Student: Which surface of the target does this minibinder cover? The target is a host attachment protein from Solimonas, possibly just one domain of it.

Target sequence: MTYPRNTGPVPQKPFTVWVVVADAARARILEAHHHDGELREIGDRINAEARLQPHEAQADRAGQVMQGSHGGAHAFEPRQSYEEHVATAFARQLGHELCEARQKGAVQRLYLLADPAFLGHLRAELDAPTQALVVEERATDLVRRPLQDIRKSLPERL

Starting binder: DDVLNDDVIQEFISDAKNLLNTIESIRASGDGKQKRYLFRRLIGNAGRFREALEETLEEMEEEAQ

In silico complex, binder last:
Amino acid sequence: MTYPRNTGPVPQKPFTVWVVVADAARARILEAHHHDGELREIGDRINAEARLQPHEAQADRAGQVMQGSHGGAHAFEPRQSYEEHVATAFARQLGHELCEARQKGAVQRLYLLADPAFLGHLRAELDAPTQALVVEERATDLVRRPLQDIRKSLPERL
Amino acid sequence: DDVLNDDVIQEFISDAKNLLNTIESIRASGDGKQKRYLFRRLIGNAGRFREALEETLEEMEEEAQ
Repeated sequence: MTYPRNTGPVPQKPFTVWVVVADAARARILEAHHHDGELREIGDRINAEARLQPHEAQADRAGQVMQGSHGGAHAFEPRQSYEEHVATAFARQLGHELCEARQKGAVQRLYLLADPAFLGHLRAELDAPTQALVVEERATDLVRRPLQDIRKSLPERL
Repeated sequence: DDVLNDDVIQEFISDAKNLLNTIESIRASGDGKQKRYLFRRLIGNAGRFREALEETLEEMEEEAQ
């Protein structure tokens, strides 16, 4: 229901908005059920590998990543390549969750709020039907902000 | 009051601005994947806008009865 002008006892179409607020280390999923609705946090995803120190994370990942490969080029990749891999894997997990939610009919509208790099990763992981649910993107990292600030950054009517 | 009041008109204007901004972003994009993504978004938002207009017209027609 896009515009709740006649809200009598007539049966209503499902209306669920998700606001995804994310960066490479964390993703928060906020939900509203009305255009003017308050946001309620329904999910908080932590990317544990984004929090590891580079030397510790690199040792674990290098061992696992190279287990089936003997390519010399992979041995030359910098720490930035590892961080990109970790972010991409996290974006894939989040994207899969959004696509499943769309398939189950659990969400009808999406707002994506993420830093520019992660936003790019996340877009790449959405299938076409889920991309069509995206009303608006904001290329800004609001992960650490309280719900009130996040709500103010969004259109008055979702 | 009137079904087509100023608040409703402002919502349509806001929706139209969102569509226009998306079209401009498509034009500015040099990346084919990004263009397809933005176009999918545009189609979705255009469909929701059309639905809102149809619902408003239905309400106007019901009041005329």

Tutor: The binder's second helix lies across the target's helical residues R123, A128, Q131 and A132, the stretch from V134 to E137, and nearby R109, then reaches R5 and K13 near the target's N-terminus. Its first helix meets target R157. All structures and binding outcomes here are computed estimates, not measurements. Each variant is compared with the template, the best design so far.

Student: What does R40→N do, in the binder's second helix?

Tutor: Predicted binding is greatly improved, and this variant becomes the template. R40 rests against target A128 and Q131. N40 keeps the A128 contact and hydrogen bonds to Q131, while the binder shifts position. A short, neutral amide probably fits against this target helix better than a long, charged side chain.

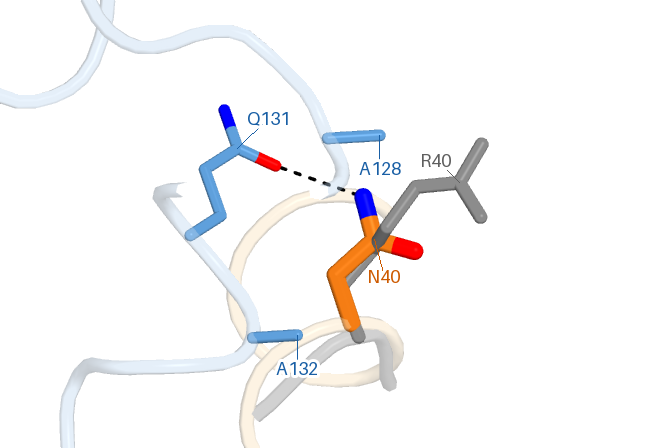
Binder swap R40→N beside target A128, Q131 and A132, with the old side chain gray, the new one orange and target residues blue. The close-ups each come from a single predicted structure, whose polar contacts are dashed; the text goes by what most predictions agree on, which may be fewer bonds.

Student: And A52→Q, farther along that helix?

Tutor: It ranks about the same, so the template keeps A52. The alanine only grazes target M1, and the glutamine only grazes target R157. Neither makes a substantial contact.

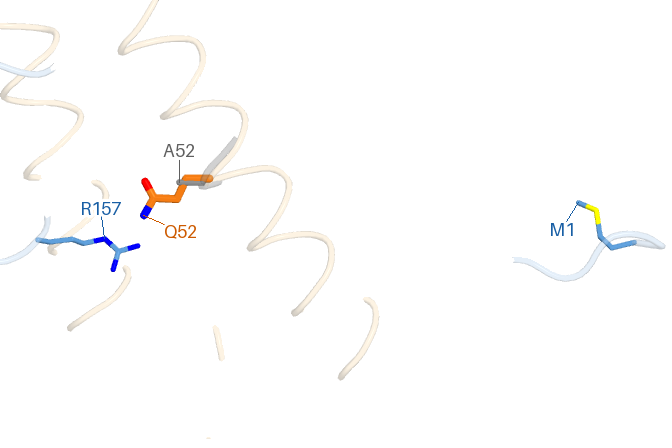
Binder swap A52→Q with target M1 and R157.

Student: What about N18→L in the first helix, with E55→L in the second?

Tutor: The pair is predicted to stabilize the complex, and both swaps join the template. Position 18 trades a hydrogen bond to the backbone of target V135 for packing against target E136. E55 hardly reaches target Y3, whereas L55 sits against target P11 and Q12. As the binder shifts, its E51 settles against target K13 and its R48 leaves target L133. Leucine can cover a proline ring or the carbon portion of a polar side chain, which may explain the gain, but either swap could be responsible.

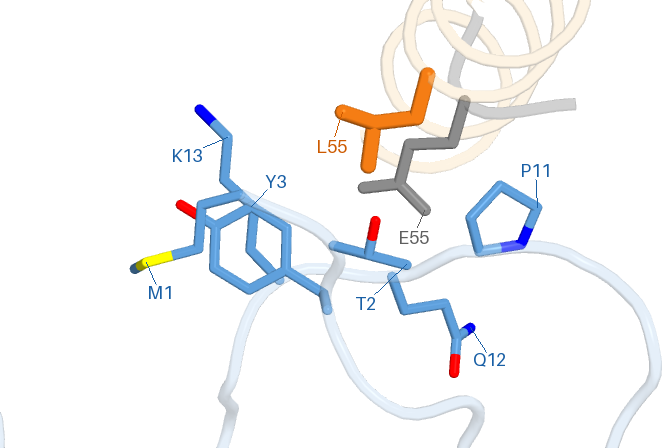
Binder swap E55→L with target Y3, P11, Q12 and K13.

Student: How do the leucines in N45→L and R48→L fare?

Tutor: This variant ranks far lower, with no reliable binding arrangement predicted. In the template, N45 and R48 hydrogen bond to the target backbone at V135 and A132, respectively. Leucine's side chain cannot do that. Losing those bonds may outweigh any relief from removing R48's positive charge beside target R109.

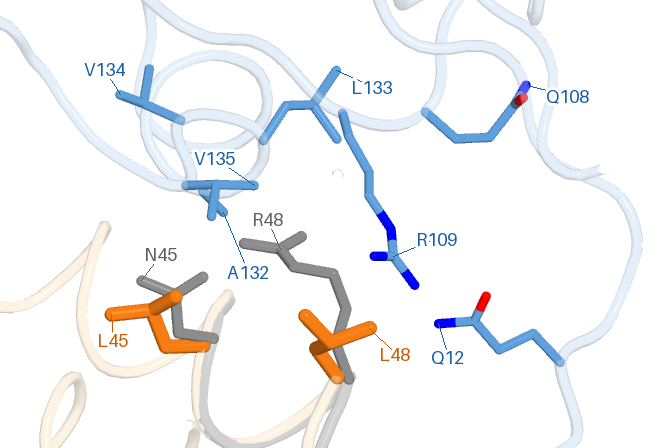
Binder swaps N45→L and R48→L, overlaid on the template's pose, near target R109, A132 and V135.

Student: Suppose we combine Y37→G and L55→K?

Tutor: That is expected to hurt badly, and the binder has no dependable placement. Y37 lies against target R123, Q131 and E137 and hydrogen bonds to E137. Glycine removes that whole side chain and tends to weaken helices, while lysine puts a charge where L55 meets target P11 and Q12. Either could matter.

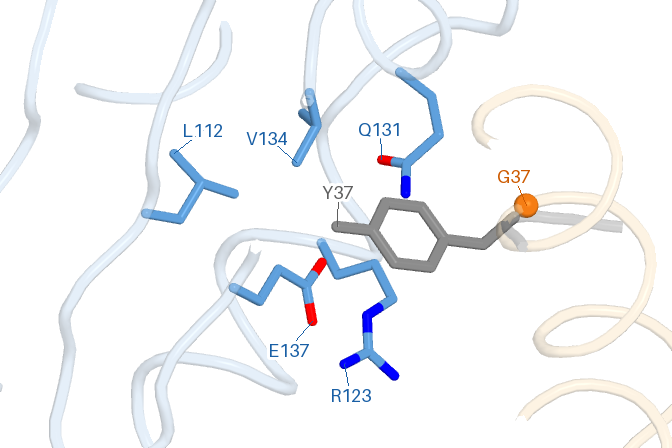
Binder swap Y37→G with target R123, Q131 and E137.

Student: What happens with E11→A and A52→M?

Tutor: Predicted binding is improved, and the template takes both. E11 touches target V10 and forms a salt bridge with target R157. A11 instead packs against R157, and binder D15 takes over the salt bridge. M52 rests on V10, where alanine only brushes V10 and P11. A flexible, nonpolar side chain plausibly suits that valine, though the two swaps share the credit.

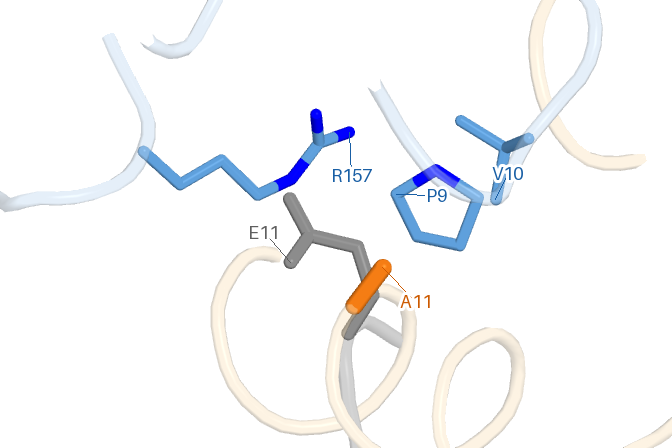
Binder swap E11→A with target P9, V10 and R157.

Student: And R41→A with E62→H?

Tutor: Together they are predicted to destabilize the complex severely. R41 lies against target V134, hydrogen bonds to the V135 backbone and pairs with the charge of E137. E62 touches target M1 and bonds to its backbone. The variant adopts a different pose, with A41 against target Q108 and H62 making no lasting contact. The lost interactions may be what hold the helix in place.

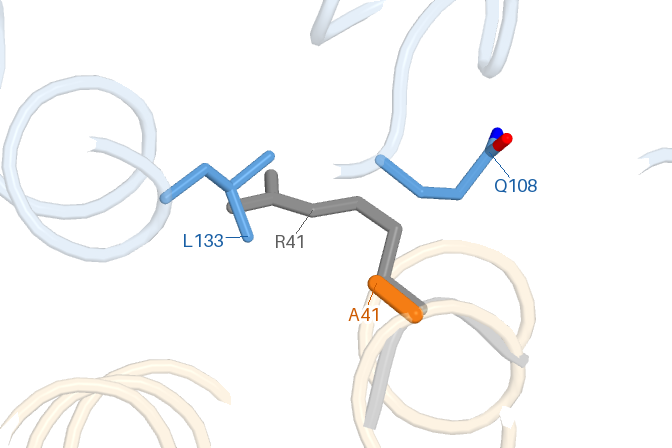
Binder swap R41→A near target Q108 and L133, with the old binder overlaid on the new pose.

Student: What if it is R41→D, together with E58→Q?

Tutor: The variant ranks far lower and has no convincing pose. E58 only skims target M1 and T2, so suspicion falls mainly on position 41. Aspartate would replace a salt bridge to target E137 with a like charge.

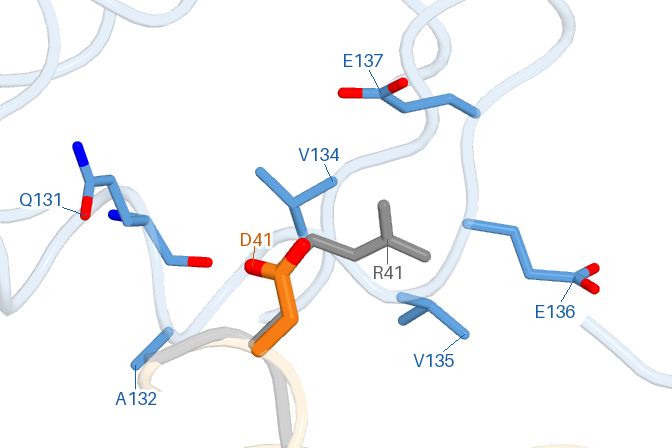
Binder swap R41→D, overlaid on the template's pose, near target V134, V135 and E137.

Student: How about G44→A and L55→E?

Tutor: Predicted binding is sharply reduced, and the binder's position becomes uncertain. G44 just reaches target A132, and there may be little room for even a methyl group. Glutamate also removes the leucine that now covers target Y3, P11 and Q12. This pair cannot separate those explanations.

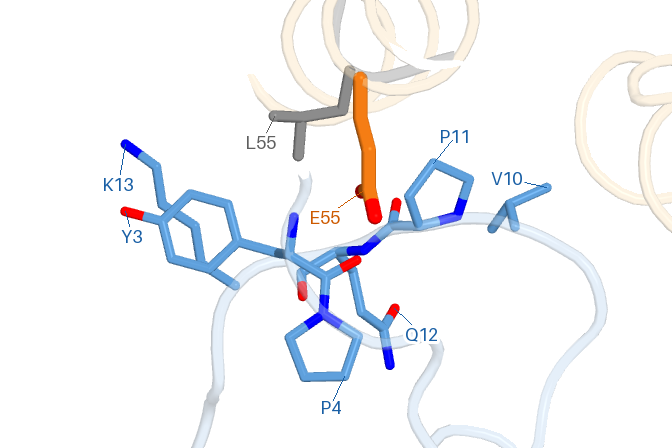
Binder swap L55→E, overlaid on the template's pose, near target Y3, P11 and Q12.

Student: What comes of L18→H with G44→Q?

Tutor: They are expected to hurt greatly, and no trustworthy pose emerges. Histidine replaces the leucine against target E136 with a more polar ring, and glutamine adds bulk near target A132. Crowding at position 44 would fit both variants that change it, but each includes another swap.

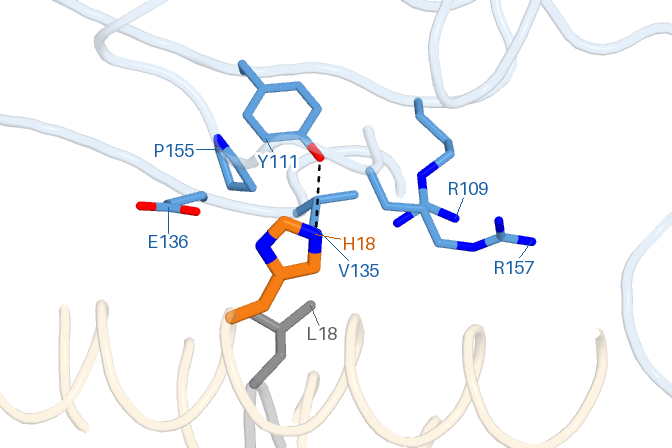
Binder swap L18→H with target V135, E136 and R157.

Student: And D15→E paired with R48→L?

Tutor: This ranks far lower, although some new contacts look attractive. E15 keeps the salt bridge to target R157, packs against it and also pairs with target R109. L48 still touches R109 but loses the hydrogen bond to the target's A132 backbone. Binder N45 moves its backbone bond from target V135 to V134, and binder L18 slides from target E136 to V135. I infer that R48 helps align the helix despite the nearby like charge, though D15→E could also contribute.

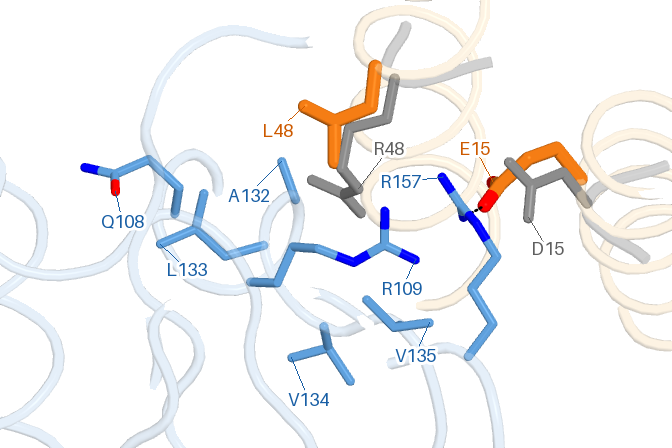
Binder swaps D15→E and R48→L with target R109, A132, V135 and R157.

Student: What about M52→A and L55→E, which restore the starting residues there?

Tutor: Predicted binding is plainly reduced. Packing against target V10, Y3, P11 and Q12 gives way to E55 resting on target R5, which A52 scarcely reaches. The binder shifts, and its E59 loses a salt bridge to R5. This supports nonpolar side chains on that patch. L55→E does more harm alongside G44→A, which adds to the suspicion about position 44.

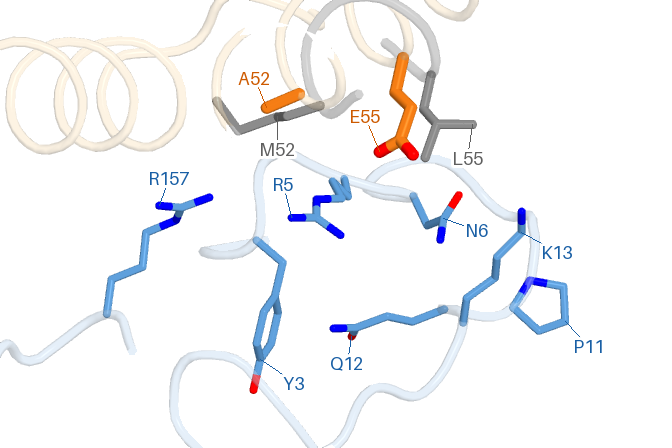
Binder swaps M52→A and L55→E with target Y3, R5, P11 and Q12.

Student: How does Y37→S with E59→D do?

Tutor: It is predicted to destabilize the complex strongly, leaving no well-defined pose. Serine has a hydroxyl but lacks tyrosine's reach to target E137 and its ring against R123 and Q131. Aspartate keeps the charge of E59 but may be too short for its contacts with target T2 and R5.

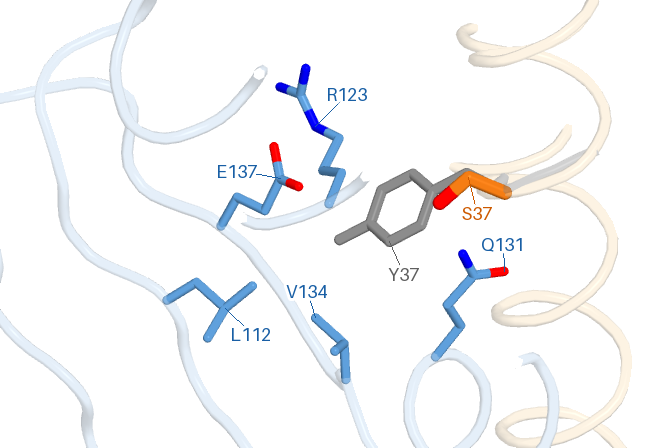
Binder swap Y37→S, overlaid on the template's pose, near target R123, Q131 and E137.

Student: And Y37→W with E59→P?

Tutor: That variant ranks far lower too. W37 retains tyrosine's partners, including the hydrogen bond to target E137, and adds target L112, L126 and V134. Binder R41 gains packing on E137 but loses its bond to the V135 backbone, and binder Q34 and N40 come away from target R123 and A128. P59 gives up the contacts with target T2 and R5, and proline tends to disrupt helices. The larger ring may displace its neighbours, but the proline prevents a verdict on tryptophan alone.

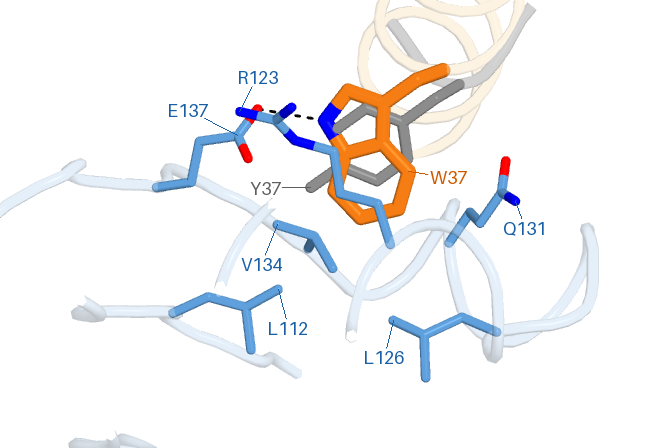
Binder swap Y37→W with target L112, R123, L126, Q131, V134 and E137.

Student: What do E51→Q and M52→R do?

Tutor: Predicted binding is greatly reduced. The salt bridge from E51 to target K13 and the packing of M52 on target V10 both disappear, and neither new residue finds a steady partner. The binder shifts, taking A11 and D15 off target R157 and L55 off target P11. Making the binder more positive near K13 and R157 is a plausible cause.

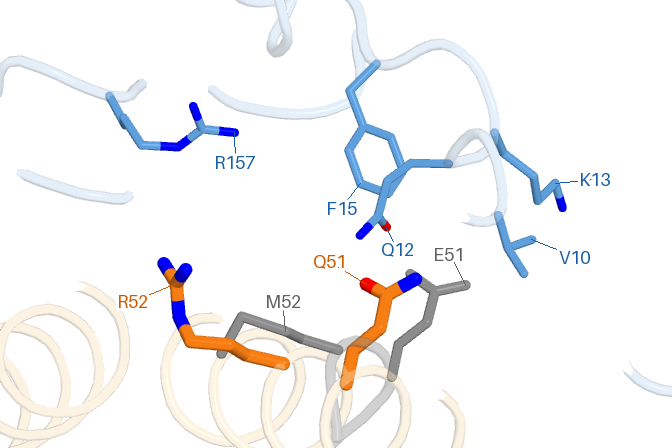
Binder swaps E51→Q and M52→R with target V10, K13 and R157.

Student: What about L18→K with E51→A?

Tutor: The pair is expected to hurt considerably, ranking far below the template. K18 leaves target E136 to touch V135 and hydrogen bond to the R157 backbone, while A51 loses hold of target K13. Binder S14 and R41 gain packing on target R157 and E136, respectively, but R41 loses its bond to V135, and binder M52 and L55 leave target V10 and P11. Both variants lacking E51 lose packing here, so its salt bridge may steady the region.

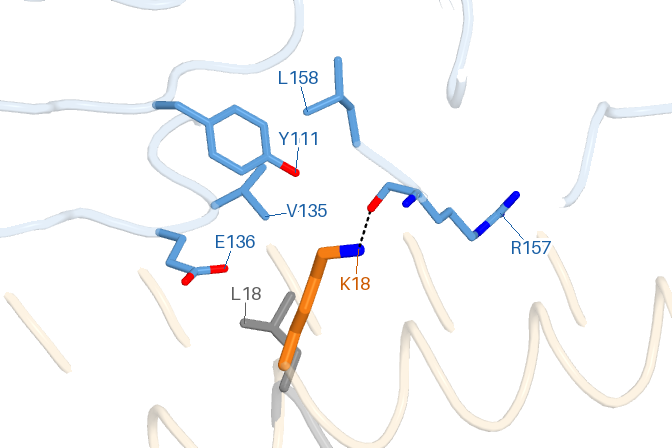
Binder swap L18→K with target V135, E136 and R157.

Student: And Q34→L with R41→M?

Tutor: It ranks far lower, with no credible placement on the target. Methionine is long enough to mimic some of arginine's packing on target V134, but cannot reproduce its bonds to V135 and E137. That is the likelier problem, although replacing Q34 against target R123 may also count.

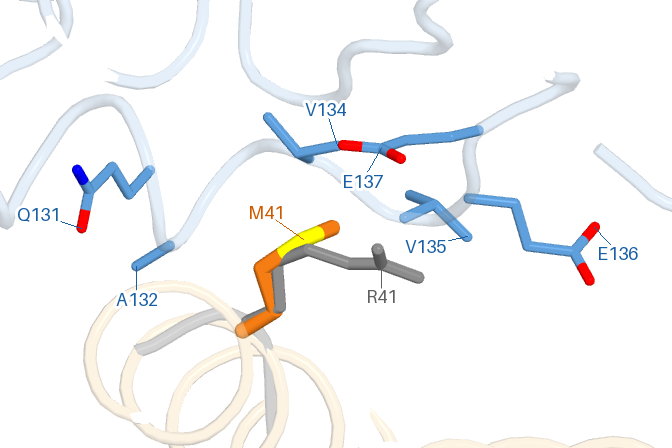
Binder swap R41→M, overlaid on the template's pose, near target V134, V135 and E137.

Student: What does L18→A do alone?

Tutor: Predicted binding is clearly reduced. Leucine rests against target E136, while alanine keeps no regular contact. This single swap shows that L18 contributes in the model, probably because it is long enough to reach that surface.

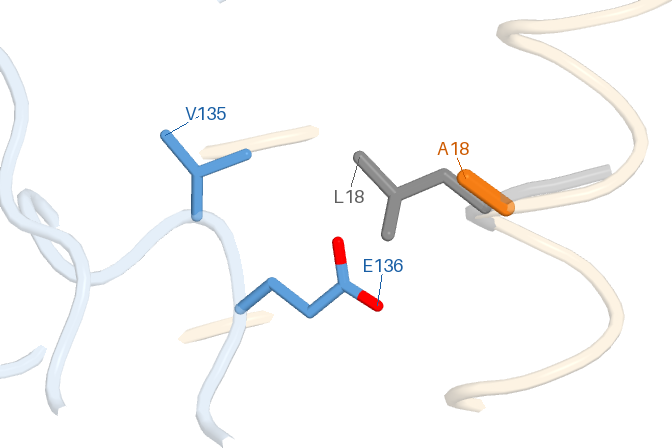
Binder swap L18→A with target V135 and E136.

Student: And R41→E alone?

Tutor: It is predicted to destabilize the complex drastically, and no reliable pose remains. Glutamate cannot donate arginine's hydrogen bond to the target's V135 backbone and would repel target E137. This isolates position 41, and losing arginine's charge and hydrogen bonding would fit the alanine, aspartate and methionine variants as well.

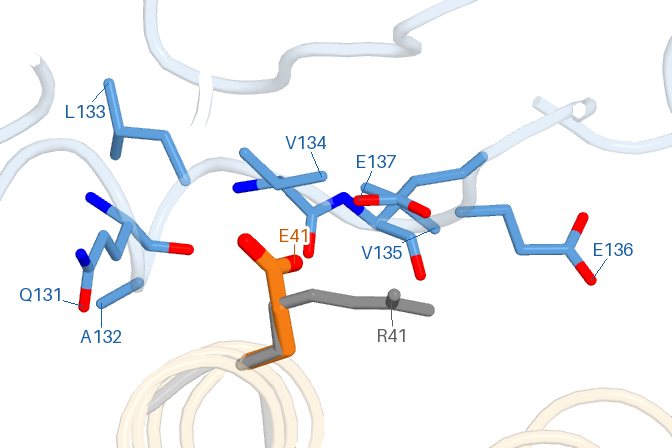
Binder swap R41→E, overlaid on the template's pose, near target V134, V135 and E137.

Student: Which design comes out best overall?

Tutor: The template carrying E11→A, N18→L, R40→N, A52→M and E55→L. It ranks far higher than the start, and its interface is predicted with confidence.

Final binder: DDVLNDDVIQAFISDAKLLLNTIESIRASGDGKQKRYLFNRLIGNAGRFREMLELTLEEMEEEAQ

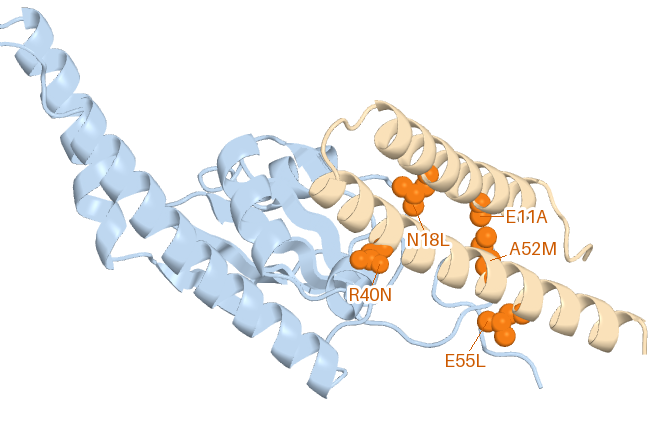
The final complex, with the target pale blue, the binder pale orange and side chains that differ from the start as orange spheres.

Student: So what does this target want from a binder?

Tutor: The predictions favor arginine at binder position 41 for target V135 and E137, a short amide at 40 for Q131, and leucine at 18 against E136. Single swaps support those choices.

Paired swaps give less certain support for the rest. They favor an aromatic binder Y37 across target R123, Q131 and E137, hydrogen bond donors N45 and R48 along the target backbone, and a tiny G44 near target A132. Nonpolar M52 and L55 suit the target patch of Y3, V10, P11 and Q12. Acidic D15, E51 and E59 complement target R157, K13 and R5, with a small A11 beside R157.

Above all, the predictions argue against a negative charge at binder position 41. They also caution against shrinking 18 or 37, adding bulk at 44, placing charges at 52 or 55, putting proline in the helix, and trading bonds to the target backbone for nonpolar contact at 45 and 48.